# Nanobody mutations against a DsrE/DsrF-like protein

Target, a DsrE/DsrF-like family protein from Methylacidimicrobium: MPGPPSPKQICLLLTVDRRSERFASFLQALEERRKQGDLVYLYCLDEGIREIDSFIPQAGPQLRLFGCAYAAMRRSLPRNPEVLYGGLGLLADLISGTDELLAF

Starting nanobody, numbered sequentially rather than by an antibody scheme: EVQLVESGGGVVQPGGSLRLSCAASGFTFRKSLMSWVRQAPGKGPEWVSAIFGSEGSTYYADSVKGRFTISRDNSKNTLYLQMNSLRPEDTALYYCAKDATPGVDLAEVISSQGTLVTVSS

Co-folded model of the target and the binder:
């Protein structure tokens, strides 16, 4: 879908950590959308919540960070003040508020 | 083009209340993540609160939780911030912003002149 002259708002769901082959696919998708000028809303859940802190340095004009509160709680991960945490309501808002959804 | 115009600022005593408004145009307001960002004198911008359009999920910085309430009226393309129990440290220029979350460079998402809130005795 990328390639039009207008930037899009894209929701990327990350459910896996860096050990998964799907993590490489996620990184490729993230880079591709940044090159296209899209705004990426990254929602990390399940094992993906373990990776959210590594993306904080990349937060900026094209990346907004969100995390599953339940996934962080279950894994005893501290909440990062630079990330918005929520549950199903947040996910629903991200899906309805973006042009495209990709899951990994 | 995105246009955002804030209003409702003023001078209040500690413990007082103010309600800020932000008139929006140039984008699909009802679907957008909308935020309040503030900048106190001599400090960098600070993210305050955000609200999503569809399910209306709301988020607050710890410094304002329980005292500030963000809301929106999608029929009027207007964002609000109800500020109660105001403290001198809430003194700042308040901006509304589209798509602002914690951790981003907030100066890059500010596109308006803001409204000044002064809390002093």

Every structure and effect described here is computed rather than measured.

## The CDR2 and CDR3 loops

What happens when the binder changes S to Y at position 54 and G to D at position 56?

Prediction: Predicted affinity decreases. Binder S54 hydrogen bonds to target S96, whereas tyrosine only grazes target D93 and S96, and the new aspartate finds no steady partner. Binder S57 also loses its backbone hydrogen bond to target D93. Either mutation could be responsible. The starting nanobody remains the parent, the design on which mutations are made until a better one replaces it.

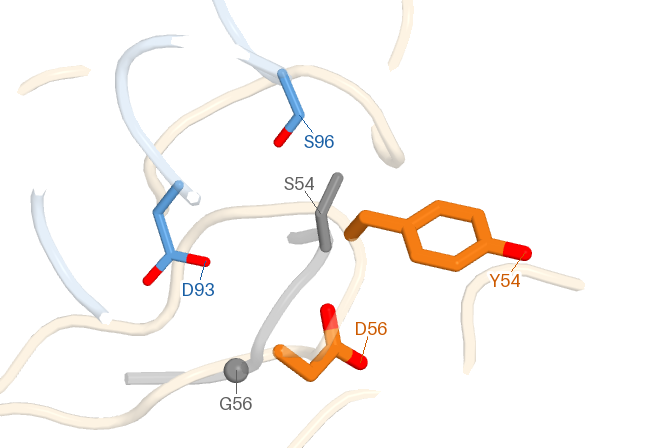
S to Y at position 54 and G to D at position 56 near target D93 and S96, with old side chains gray, new ones orange and target residues blue. In every panel, a dashed line is a polar contact in that particular model; the discussion ignores those that don't recur across predictions.

How does the binder fare with T to Y at position 101?

Prediction: It is expected to be a much weaker binder. Threonine rests against target R64, F66 and L84, but with tyrosine the complex cannot be modelled reliably. The ring may not fit this site.

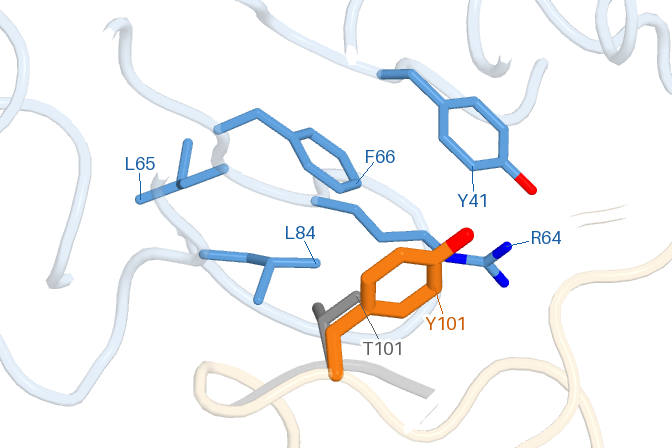
T to Y at position 101, with target R64, F66 and L84.

What follows from E to K at position 55 together with G to Y at position 103?

Prediction: The calculation strongly disfavors the pair. In the parent, E55 lies against target A92 and D93, while G103 skims target A59 and E82. The mutant has no dependable placement, and the charge reversal cannot be separated from the loss of a flexible glycine.

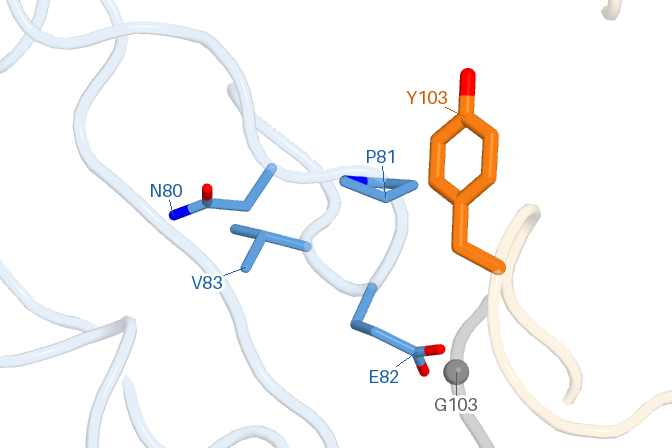
G to Y at position 103, with target N80 through V83.

What does E to V at position 55 do?

Prediction: Predicted affinity increases, and this design becomes the parent. Valine gives up contact with target A92 but keeps the packing and backbone hydrogen bond with target D93, to which binder G56 adds another backbone bond. Removing a negative charge beside that aspartate plausibly helps the loop settle.

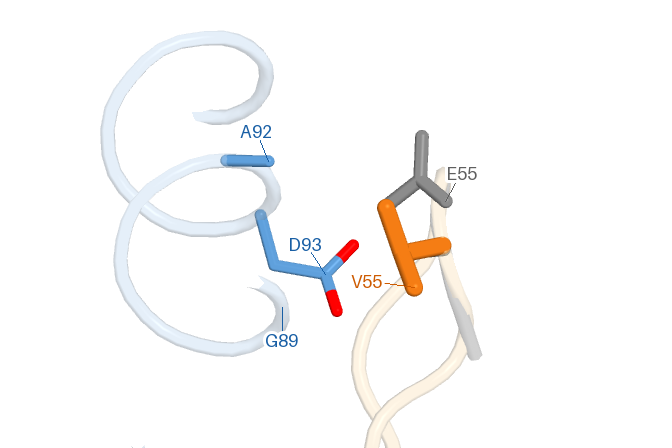
E to V at position 55, with target G89, A92 and D93.

How does A to E at position 107 compare?

Prediction: Predicted affinity is essentially unchanged, so the parent stays. Neither residue touches the target consistently, which probably explains why the charge is tolerated.

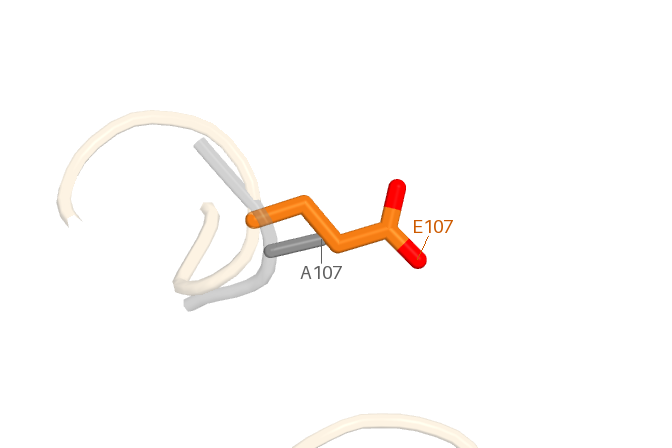
A to E at position 107, with no target residue close enough to draw.

What comes of F to K at position 52 with P to I at position 102?

Prediction: A much weaker binder is expected. The parent's F52 nestles among target F66, L90, D93 and L94, and its P102 meets target E82 and L84. The mutant yields no trustworthy complex. Placing a charge in a largely hydrophobic patch could be costly, though losing proline may also matter.

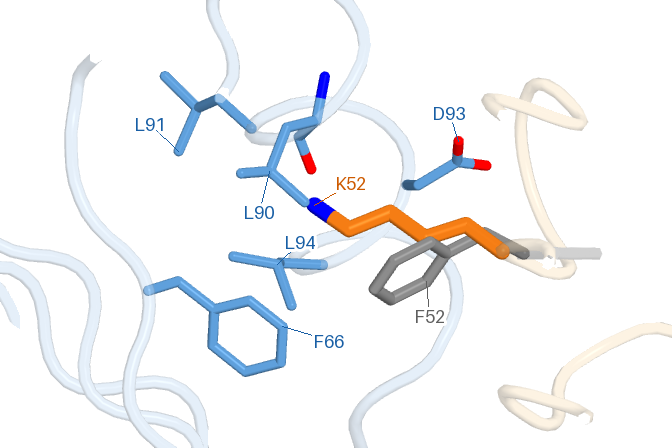
F to K at position 52, overlaid on the parent's pose, with target F66, L90, D93 and L94.

## The target's strands and neighboring helix

What is the effect of D to M at binder position 99?

Prediction: Predicted affinity decreases sharply. Methionine preserves contact with target L39 and the backbone hydrogen bond to target R64, but merely leans on target Y41 where aspartate forms a hydrogen bond. The bond from binder K98 to target Q9 disappears too.

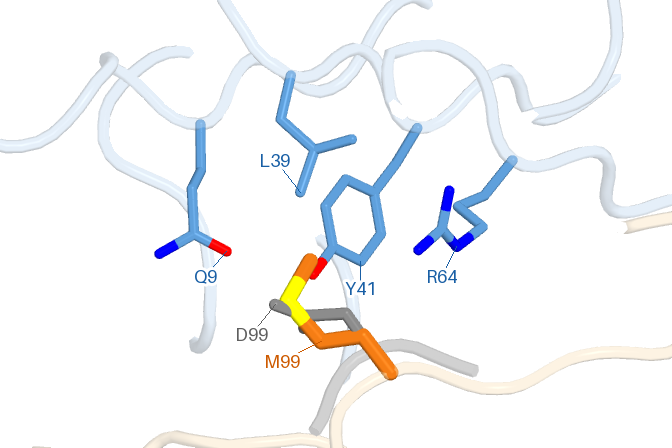
D to M at position 99, with target Q9, L39, Y41 and R64.

How do L to F at position 33 and T to V at position 101 fare together?

Prediction: They are strongly disfavored by the calculation. Phenylalanine presses on target Y41, which leucine only brushes. Valine retains threonine's contacts with target R64 and F66, but both it and binder P102 lose their packing against target L84. Neither mutation can be blamed alone.

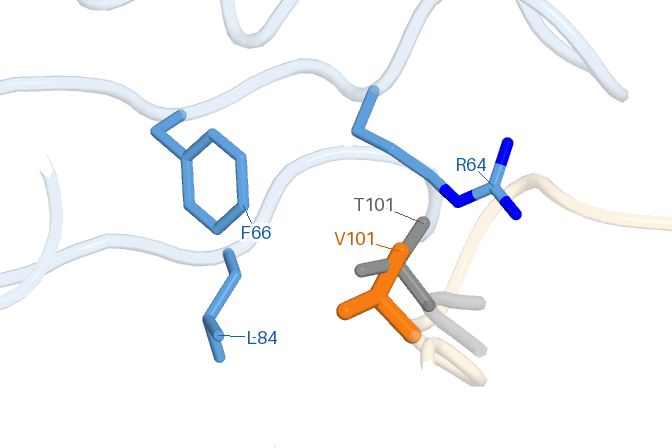
T to V at position 101, with target R64, F66 and L84.

What about V to I at position 55?

Prediction: This design is expected to be a weaker binder. Isoleucine keeps valine's interactions with target D93 and also reaches target A92, so the contacts do not explain the decline.

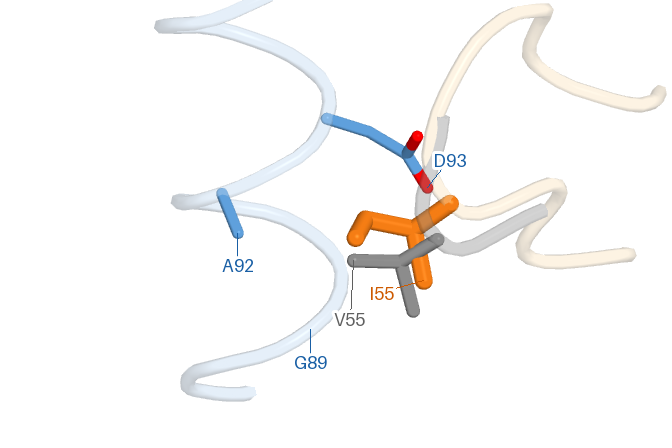
V to I at position 55, with target G89, A92 and D93.

What results from P to N at position 102?

Prediction: There is a large decrease in predicted affinity. Proline sits against target E82 and L84, while the asparagine design has no reliable bound arrangement. Proline's rigid ring may hold CDR3 in shape.

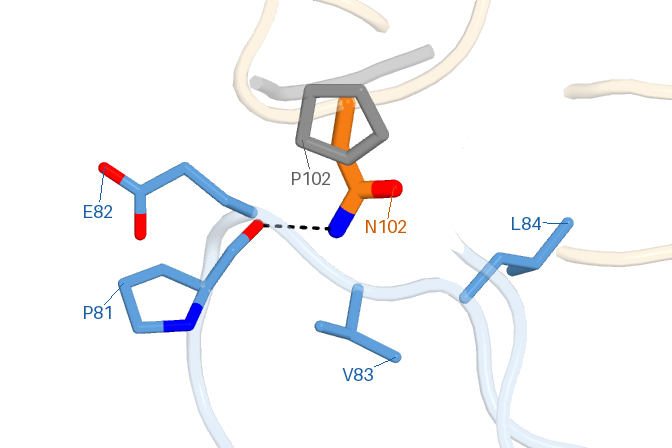
P to N at position 102, with target P81 through L84.

How does D to L at position 99 affect the binder?

Prediction: The calculation disfavors it heavily. Leucine keeps the backbone bond to target R64 but loses aspartate's contact with target L39 and hydrogen bond to target Y41. Binder K98 again loses its bond to target Q9. Similar size seems no substitute for the carboxylate.

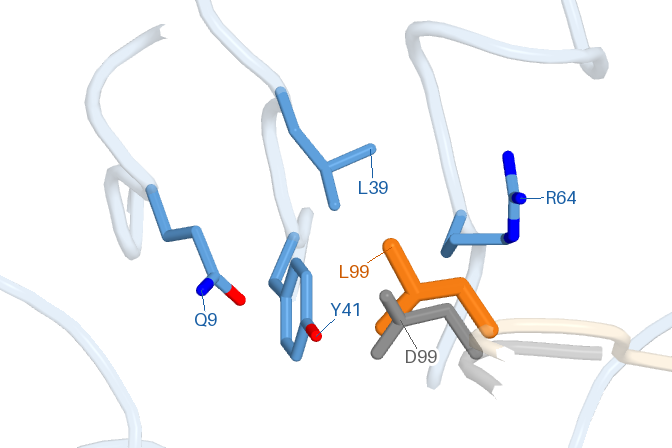
D to L at position 99, with target Q9, L39, Y41 and R64.

What if S to I at position 54 accompanies V to N at position 55?

Prediction: Predicted affinity decreases greatly. Asparagine preserves valine's contacts, but isoleucine trades serine's backbone bond to target D93 for packing against target S96. Binder G56 and S57 lose their backbone bonds to that aspartate too, suggesting that the pair disturbs the whole turn.

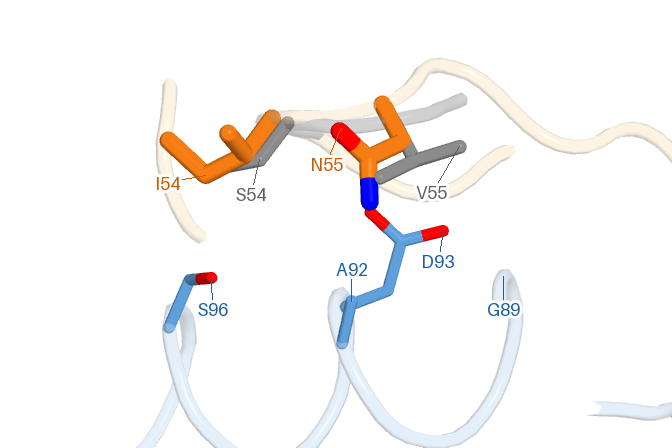
S to I at position 54 and V to N at position 55, with target D93 and S96.

Where does T to I at position 101 leave the design?

Prediction: It is expected to bind much more weakly. Isoleucine keeps threonine's contacts and adds target L65, while binder F52 shifts from target L94 to L84. These changes do not clearly explain so large a loss, though threonine's small, polar character may matter.

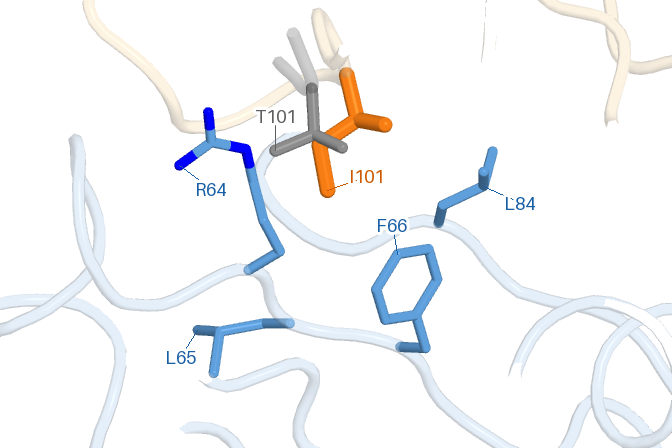
T to I at position 101, with target R64, L65, F66 and L84.

What happens with D to Y at position 99?

Prediction: Predicted affinity decreases steeply. Tyrosine lies against target Q9 instead of L39, and binder T101 loses contact with target R64. As with methionine and leucine, the hydrogen bonds to target Y41 and Q9 vanish, pointing to this polar network as a shared cause.

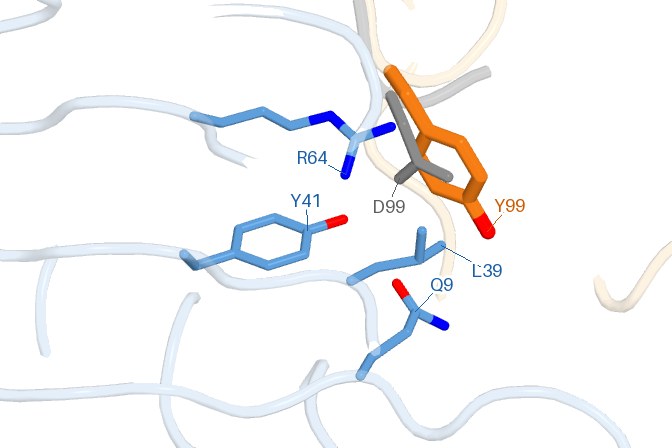
D to Y at position 99, with target Q9, L39, Y41 and R64.

## Around target D93, R64 and L84

What does S to T at binder position 57 do?

Prediction: The design is expected to be a stronger binder and becomes the parent. Threonine keeps both backbone and side-chain hydrogen bonding to target D93, while losing serine's bond to the backbone of target G89. Binder V55 now meets that glycine, and binder Y59 packs against target Y85 and bonds to its backbone. The added methyl group may help position these neighbors.

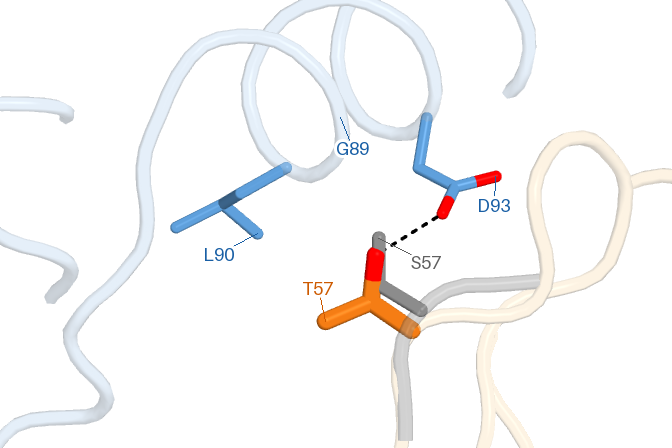
S to T at position 57, with target G89, L90 and D93.

How do T to I at position 58 and V to L at position 109 compare with the parent?

Prediction: The calculation favors the pair, and both are carried forward. Before and after, position 58 has no persistent target contact and position 109 only grazes target R64. The contacts neither explain the gain nor show which mutation supplies it.

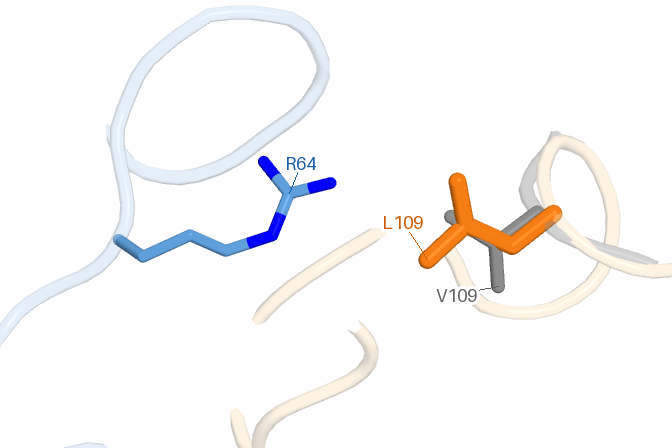
V to L at position 109, with target R64.

What follows from P to R at position 102?

Prediction: Predicted affinity decreases. Arginine retains proline's contact with target L84, reaches target E82 and hydrogen bonds to the backbone of target P81. These additions may not repay the loss of proline's rigidity.

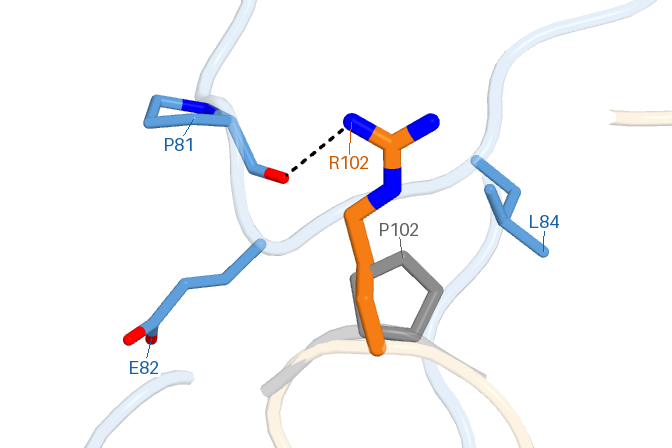
P to R at position 102, with target P81, E82 and L84.

What is the effect of T to H at position 57?

Prediction: A weaker binder is expected. Histidine maintains threonine's hydrogen bonds to target D93 and adds packing against target G89 and L90, leaving the loss unexplained by contacts.

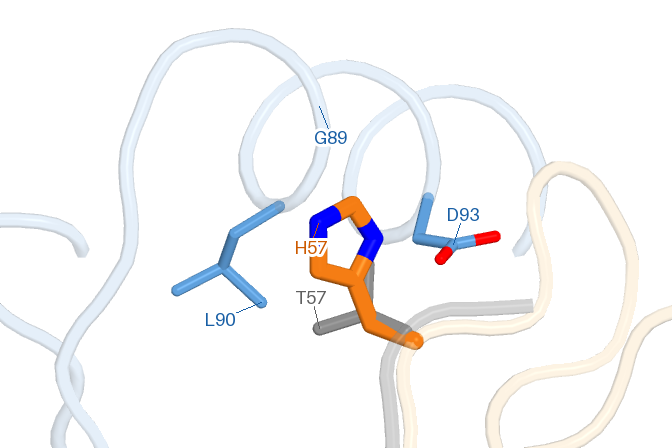
T to H at position 57, with target G89, L90 and D93.

What comes of S to T at position 54 with T to Q at position 101?

Prediction: The pair is disfavored by the calculation. Both positions keep their contacts, with binder T54 adding a hydrogen bond to target S96 and binder Q101 one to the backbone of target L65. However, binder D99 loses contact with target L39. The individual effects remain unresolved.

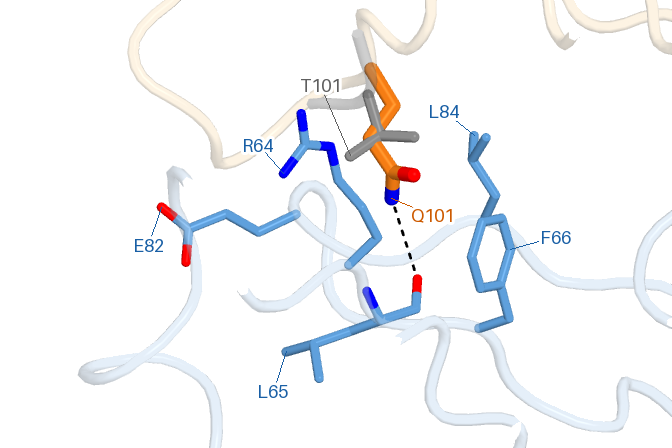
T to Q at position 101, with target R64, L65, F66 and L84.

## The whole interface

The best design overall: EVQLVESGGGVVQPGGSLRLSCAASGFTFRKSLMSWVRQAPGKGPEWVSAIFGSVGTIYYADSVKGRFTISRDNSKNTLYLQMNSLRPEDTALYYCAKDATPGVDLAELISSQGTLVTVSS

It combines E to V at position 55, S to T at position 57, T to I at position 58 and V to L at position 109. Its interface is modelled with confidence, and its predicted affinity is far above that of the starting nanobody.

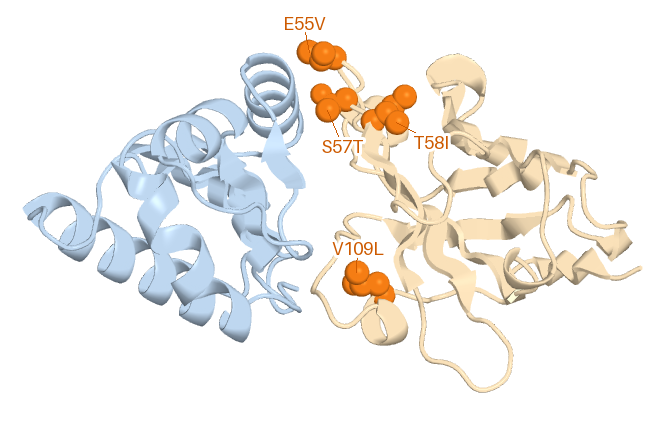
The final complex, with the target pale blue, the binder pale orange and side chains that differ from the start as orange spheres.

Along the target's helix, the predictions favor a turn at binder positions 54 to 57 whose backbone hydrogen bonds to target D93. Compact, uncharged residues suit it: serine, valine, glycine and threonine, in that order. Aromatic side chains cover the adjacent hydrophobic surface, with binder F52 on target F66, L90 and L94, and binder W47 and Y59 on target L84.

Across the target's strands, they favor aspartate at binder position 99 bonding to target Y41, lysine at 98 bonding to target Q9, a small polar threonine at 101 and a rigid proline at 102. They argue against hydrophobic replacements at 99 or 101, giving up the proline, and enlarging the valine at 55 or threonine at 57, even when the replacement makes extra contacts.